Nanobody design against a PatA-like N-terminal domain-containing protein

The target is a PatA-like N-terminal domain-containing protein from Actinomycetota.

Target sequence: MAVNGRLDCFALGDVLQVLSLRRASGIVRISGDCAQGEIHLEAGAPVRAGTEGGQAGEDAFFLLLRNSSGEFTFHSQDDLSTTTEATEEAGTPMPRGTEITRRLDALLLQAAHMQTSAST

Starting nanobody, numbered sequentially along the chain: QVQLQESGGGLVQAGGSLRLSCVASGRLFFGQPMVWFRQAPGKERKFVAAIEYNVTKYAESVKGRFTISRDNAKNTVHLQMNSLKPEDTAVYYCHSFSYYTEGTYWGKGTQVTVSS

Structure prediction before any mutation:
Amino acid sequence: MAVNGRLDCFALGDVLQVLSLRRASGIVRISGDCAQGEIHLEAGAPVRAGTEGGQAGEDAFFLLLRNSSGEFTFHSQDDLSTTTEATEEAGTPMPRGTEITRRLDALLLQAAHMQTSAST
Amino acid sequence: QVQLQESGGGLVQAGGSLRLSCVASGRLFFGQPMVWFRQAPGKERKFVAAIEYNVTKYAESVKGRFTISRDNAKNTVHLQMNSLKPEDTAVYYCHSFSYYTEGTYWGKGTQVTVSS
């Protein structure tokens, strides 16, 4: 299932909350006025993020939330195939800096405080 | 389908440098995990370096000497290898995978030989 829309119409935080309520898994791809990147969801929880500028993890997540215009596309796990055996080349030590471990509600609360603090 | 092709291998004296490249053909997306492995004769394949987005990780034996980087516009990953040692002699393989799709992708490898 693919869902797309405009960030001009739907704040990314609201999109993520809807996907979280649906316990959706897949990739949200964002092409916005501030940054381009991806947020990976597993059962509604953000688990990794990165930007084309090279930011990763929570830094990328917050940068992507700063977009006020542009596009998003969600690609569900079903559309991406559910096979995870690709990482079975066992012991591949991937970078840890892309991971997100905090809950979505905590991340969105922090984002709201950052926006409030930056105003004027 | 994605195909990976390595280049840049060769013979170099100890202390020298080489730059390996891995070009992906077919559909590729930014941030895709890209990994270098190497295999010395009679040894098992060993991890060298990985990049996901711009976050990197290195095997302890190459840290400070090797640098992995990517150029998403050209679908290319580089491995800059400096201060090469005879123990770095191996076939170097480029590898990629997706967390969500079946299939792992391997290049055919490029030989690096470091003479003393």

All structures and binding outcomes here are computed predictions, not measurements.

1. The edit is N to G at position 54 in the nanobody's CDR2, and predicted binding is stronger. The asparagine rests against target G54, whereas the glycine hardly reaches it. Since less contact does better, the benefit may come from backbone freedom or relief of crowding where two loops meet. This candidate becomes the running best.

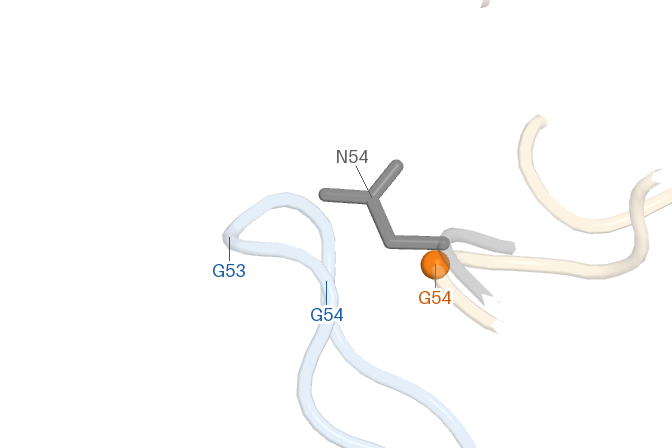
N to G at position 54 near target G53 and G54, with the old side chain gray, the new one orange and target residues blue. Only one of the repeated predictions is pictured each time, with dashes for its possible hydrogen bonds; the description keeps to bonds found in a majority of the models.

2. With G to H at position 54, predicted binding is weaker. Glycine only grazes target G54, and with histidine the complex cannot be placed reliably. Both asparagine and histidine trail glycine, suggesting little room for a side chain here. Glycine stays.

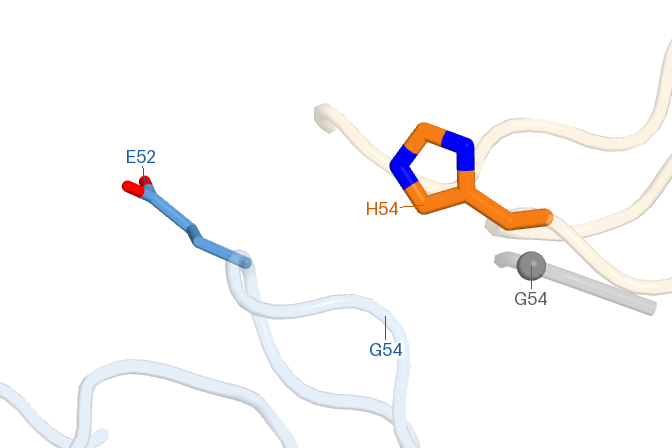
G to H at position 54, with target E52 and G54.

3. Y to H at position 53 in CDR2 is strongly disfavored by the calculation. The tyrosine hydrogen-bonds to target E38 and H40 and lies against E38 and G50, while the histidine candidate has no dependable binding geometry. Histidine is also aromatic and polar, but is probably too short to make the same bonds. The running best keeps tyrosine.

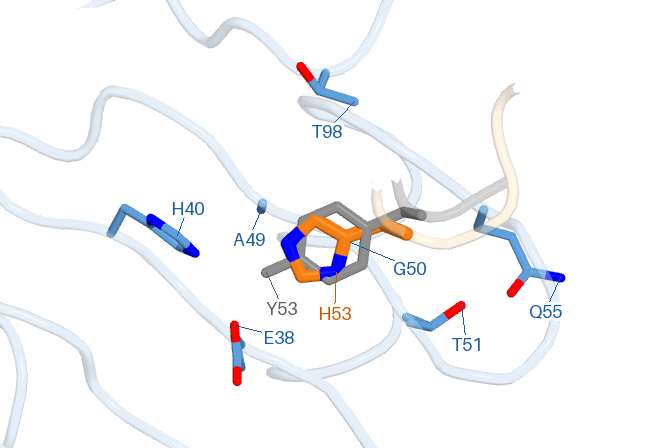
Y to H at position 53, among target residues including E38, H40 and G50.

4. This candidate has A to G at position 50 in CDR2, and predicted binding is reduced. The alanine methyl touches target M94, while glycine loses that contact and just brushes P95. Even a small nonpolar contact with the methionine seems useful, so alanine remains.

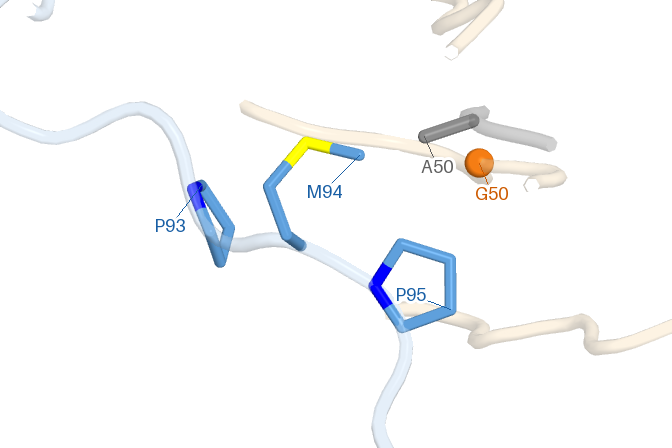
A to G at position 50, beside target P93, M94 and P95.

5. For Y to E at position 99 in CDR3, predicted binding is weaker. The tyrosine leans on target R48, so a salt bridge from glutamate might look plausible, yet the model finds no convincing arrangement. Losing a large, mostly nonpolar surface may cost more than the charge can repay. The edit is dropped.

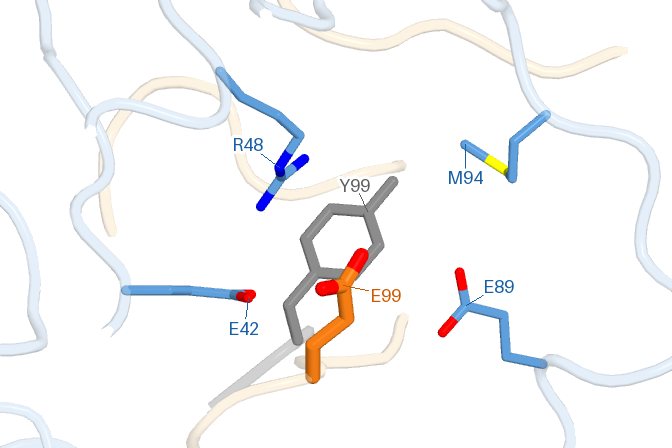
Y to E at position 99, with target E42, R48, E89 and M94.

6. Two edits come together, F to Y at position 30 in CDR1 and G to N at position 54, and the calculation disfavors the pair. In the running best, F30 covers target G37, E38, T51 and E52, but this candidate's placement is uncertain. Asparagine at 54 has already trailed glycine, so the added hydroxyl at 30 cannot be judged separately. Neither edit is kept.

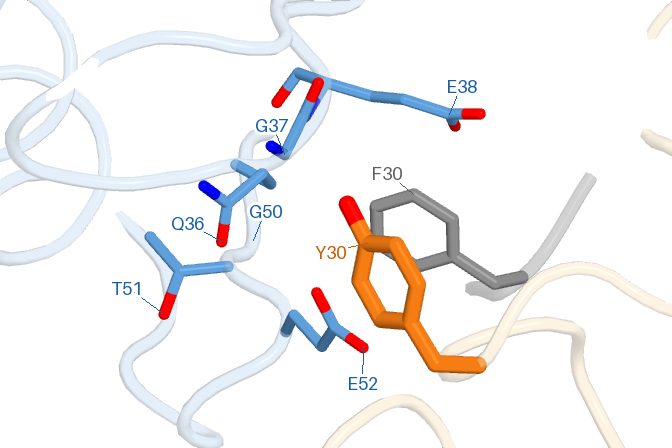
F to Y at position 30, with target residues including G37, E38, T51 and E52.

7. Y to I at position 53 leaves predicted binding reduced, and no trustworthy complex emerges. Isoleucine offers nonpolar bulk but cannot replace tyrosine's hydrogen bonds to target E38 and H40, which suggests that this site needs more than filling. Tyrosine is retained.

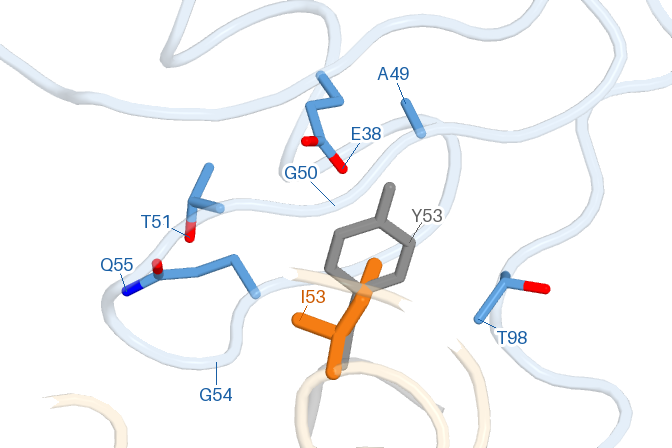
Y to I at position 53, overlaid on the earlier design's pose, with target residues including E38, A49 and G50.

8. With P to V at position 33 in CDR1, predicted binding is improved. Both residues contact target M94, so the changes appear elsewhere. Nanobody L28 meets target R29, V55 meets target R96, and the two G54 residues, one on each chain, form a backbone hydrogen bond. Nanobody Y100 loses its bond to target H40. Removing proline's backbone constraint may let the loops settle differently. This is the new running best.

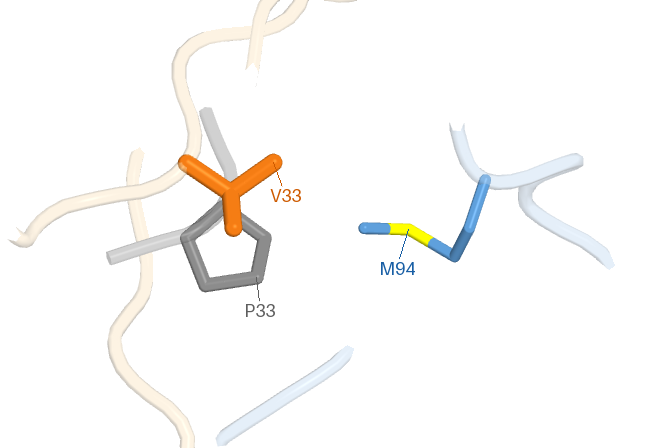
P to V at position 33, next to target M94.

9. G to S at position 31 in CDR1 is favored by the calculation. Either residue only skims target E38. Elsewhere, nanobody F37, Y53 and F97 gain contacts with target T92, E38 and T83, respectively, while losses include the hydrogen bond from nanobody E52 to target T98. Serine may steady the loop, though its own contacts do not explain the gain. The edit is carried forward.

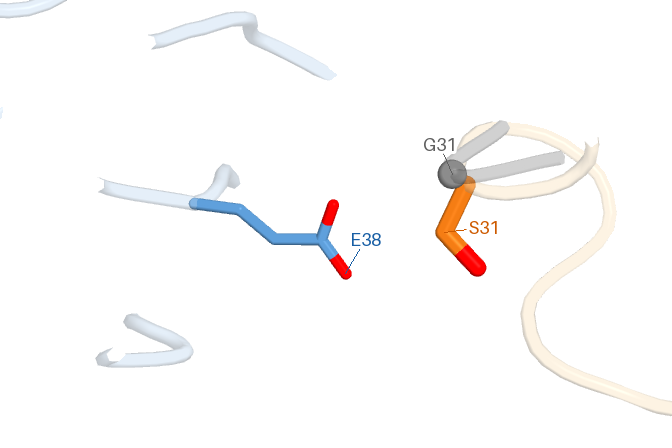
G to S at position 31, near target E38.

10. After E to L at position 52 in CDR2, predicted binding is much weaker. The glutamate forms a salt bridge with target R48 and sits against P95 and T98. Leucine preserves the latter two contacts but cannot pair with arginine, and nanobody Y99 also loses its backbone bond to target S81. The missing charge is the likeliest cause, and glutamate stays.

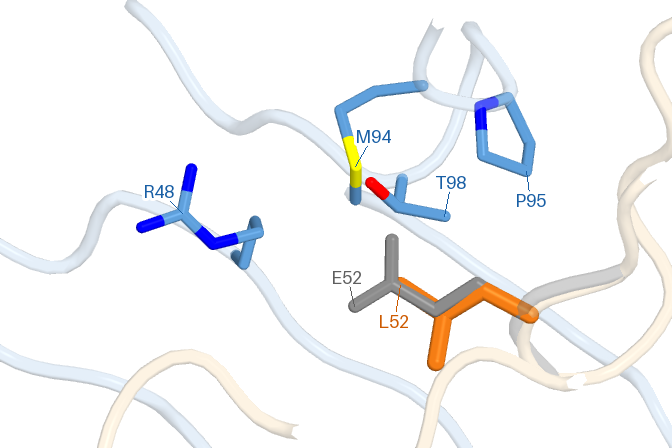
E to L at position 52, with target R48, M94, P95 and T98.

11. The edit is L to I at position 28 in CDR1, and predicted binding is reduced. Both isomers touch target R29. Other contacts reshuffle, with nanobody Y100 gaining target H40 and F97 losing target T83, for example. Branching nearer the backbone might disturb the loop, but the contacts give no clear explanation. Leucine is kept.

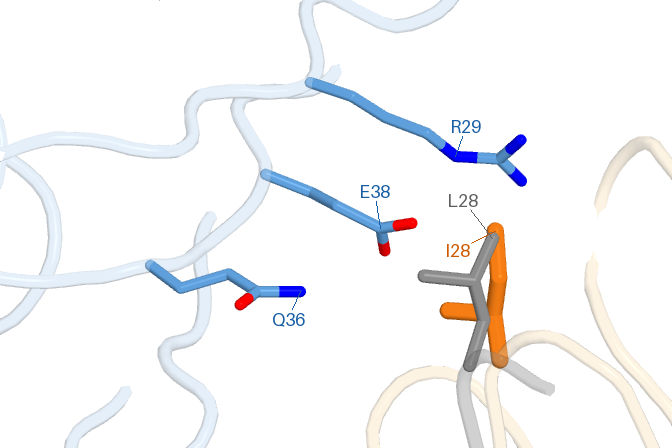
L to I at position 28, with target R29, Q36 and E38.

12. F to G at position 30 makes predicted binding far weaker. The ring spreads across target Q36, G37, E38, T51 and E52, and without it the nanobody has no well-defined placement. Target G37 has no side chain, which probably leaves a flat spot suited to an aromatic face. The running best is unchanged.

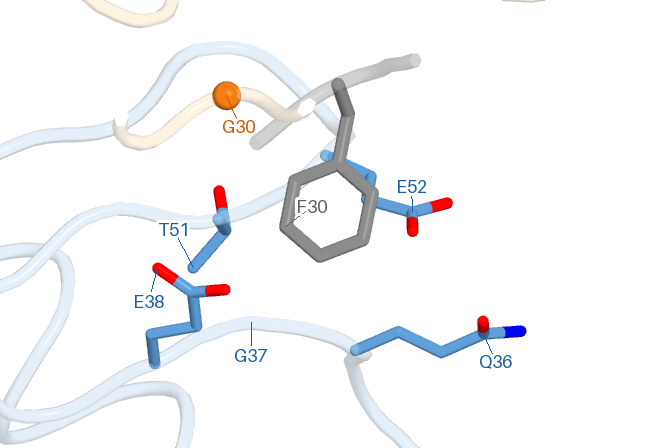
F to G at position 30, against target Q36, G37, E38, T51 and E52.

13. The calculation disfavors F to V at position 97 in CDR3. Phenylalanine reaches target T83, T87 and M94, whereas valine makes only a glancing contact with T87. Nearby, nanobody Y99 trades its backbone bond with target S81 for one with T83. Valine appears too short to reach the methionine, so phenylalanine remains.

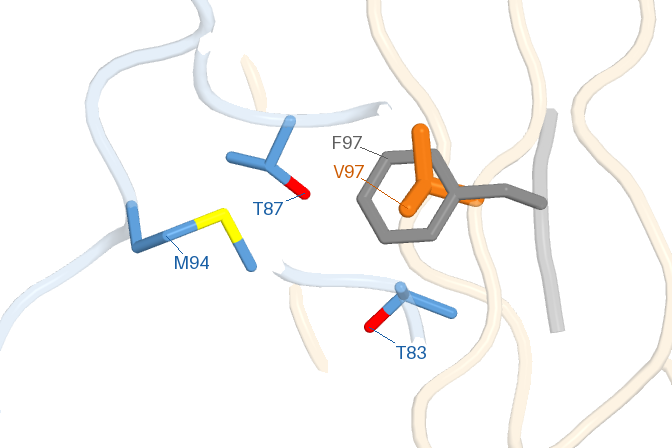
F to V at position 97, with target T83, T87 and M94.

14. For F to K at position 30, predicted binding is greatly reduced. Target E38 and E52 border the ring's site and could in principle attract lysine, but the modelled complex is unreliable. Together with the glycine result, this points to a need for broad, flat packing that a flexible charged chain cannot supply. The edit is discarded.

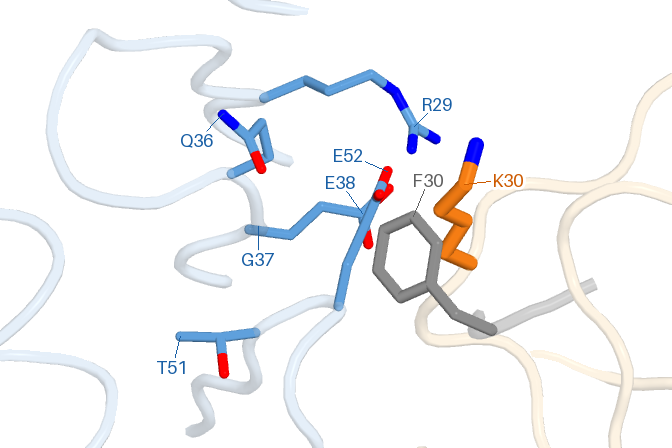
F to K at position 30, among target residues including G37, E38 and E52.

15. This candidate has Y to E at position 100 in CDR3, and predicted binding is weaker. Tyrosine hydrogen-bonds to target E38 and nestles against E38, H75 and L80. Glutamate gives these up for a salt bridge with target R29. That exposed ion pair apparently cannot make up for the lost ring and hydroxyl, so tyrosine stays.

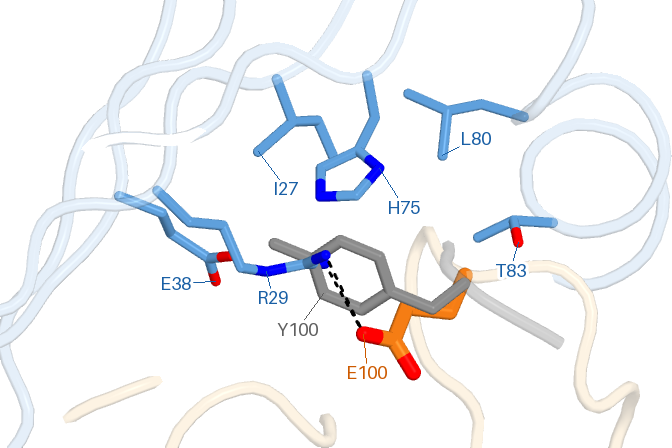
Y to E at position 100, with target residues including R29, E38, H75 and L80.

16. V to A at position 55 in CDR2 comes with Y to M at position 99, and predicted binding is improved. Valine touches target P95, G97 and T98, while alanine retains only G97. Methionine keeps tyrosine's contact with target I27 and its backbone bond to S81, exchanging H40 and T83 for L80. Nanobody E52 also regains its hydrogen bond to target T98. A flexible nonpolar chain plausibly suits I27 and L80, but neither edit can be credited alone. Both enter the running best.

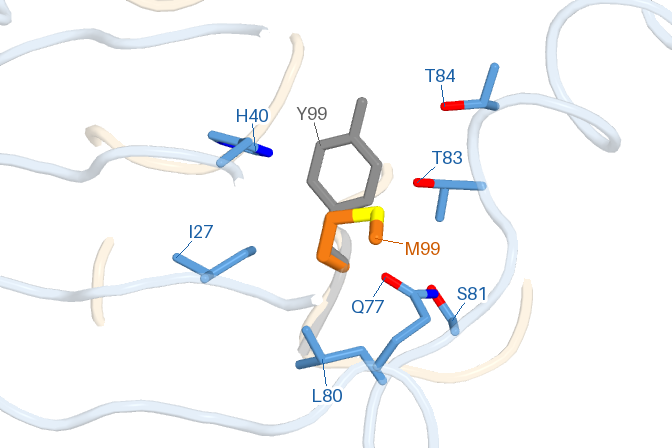
Y to M at position 99, with target residues including I27, H40, L80 and S81.

17. E to R at position 52 is heavily disfavored by the calculation. Glutamate pairs with target R48, hydrogen-bonds to T98 and touches M94 and P95, while arginine yields no credible docking arrangement. It removes the salt bridge and would put like charges together. As with leucine, the result suggests that the negative charge matters, and glutamate is retained.

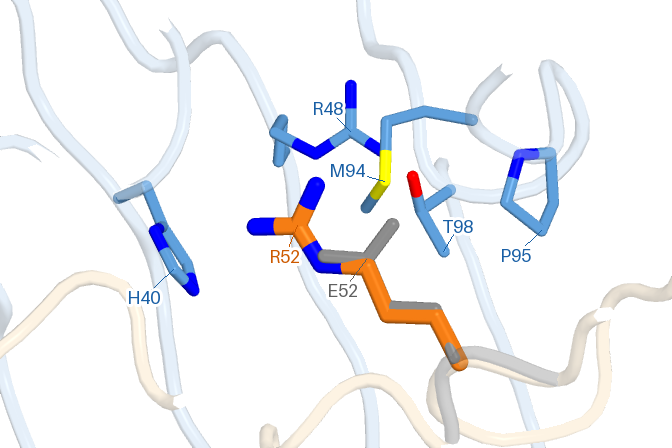
E to R at position 52, overlaid on the earlier design's pose, with target residues including R48, P95 and T98.

18. With Y to S at position 53, predicted binding is much weaker, and the model cannot settle on a placement. Serine has a hydroxyl, but presumably cannot carry it out to target E38 and H40 or cover A49 and G50 as tyrosine does. Histidine, isoleucine and serine each lack that combination of reach, ring and polar tip. Tyrosine stays.

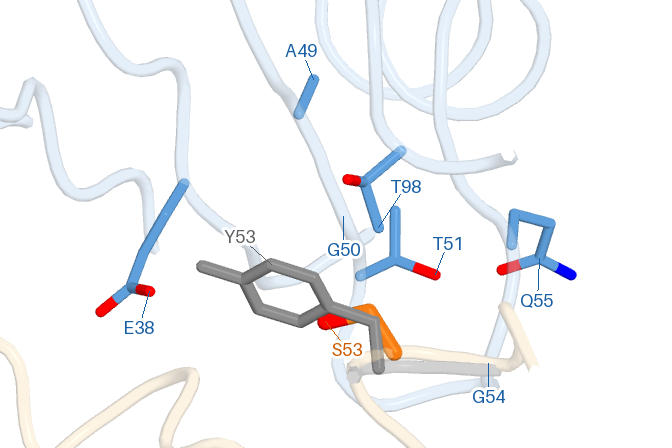
Y to S at position 53, overlaid on the earlier design's pose, with target residues including E38, A49 and G50.

19. F to Y at position 97 gives reduced predicted binding. In the running best, phenylalanine contacts target M94, and tyrosine keeps this while adding T87. The contacts do not account for the decline, although partly burying a hydroxyl without a partner could. Phenylalanine is kept.

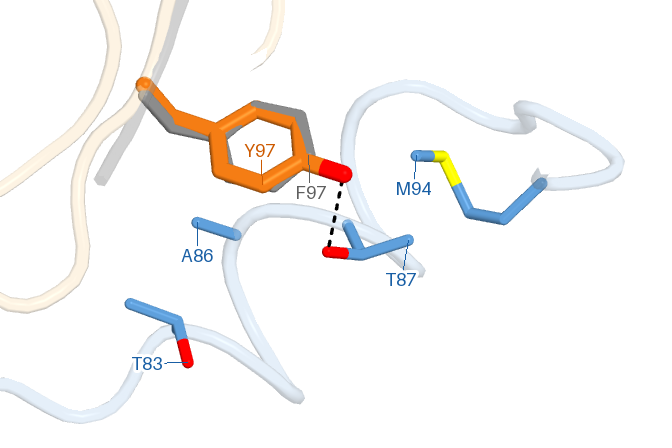
F to Y at position 97, with target T83, A86, T87 and M94.

The best design overall is candidate 16, whose predicted binding is far stronger than the starting nanobody's and whose interface is modelled with confidence. It carries G to S at position 31, P to V at 33, N to G at 54, V to A at 55 and Y to M at 99.

Final sequence: QVQLQESGGGLVQAGGSLRLSCVASGRLFFSQVMVWFRQAPGKERKFVAAIEYGATKYAESVKGRFTISRDNAKNTVHLQMNSLKPEDTAVYYCHSFSMYTEGTYWGKGTQVTVSS

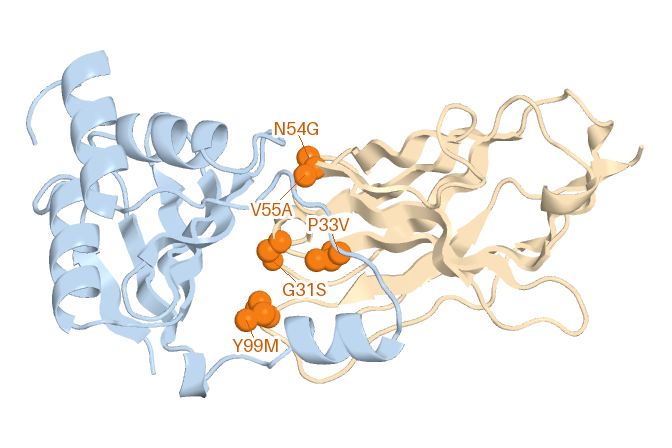
The whole final complex, with the target pale blue, the nanobody pale orange and side chains that differ from the start as orange spheres.

For this target, the predictions favor three anchors on the nanobody: a flat aromatic F30 over target Q36 to E38, a negatively charged E52 paired with target R48, and Y53 hydrogen-bonded to target E38 and H40. Replacing these produces the largest predicted losses.

Around them, the calculation favors nonpolar side chains near target M94, supplied by nanobody V33, A50 and F97, and Y100 against target E38, H75 and L80. It prefers glycine at nanobody position 54, where the backbones meet, along with serine at 31 and leucine at 28. Nanobody A55 and M99, the latter against target I27 and L80, are supported only as a pair.

The predictions argue against removing or reversing the charge at 52, adding bulk at 54, shrinking 50 or 97, and adding a hydroxyl at 97. They also disfavor trading the rings at 30, 99 or 100 for charged side chains, even when an opposite charge lies nearby on the target.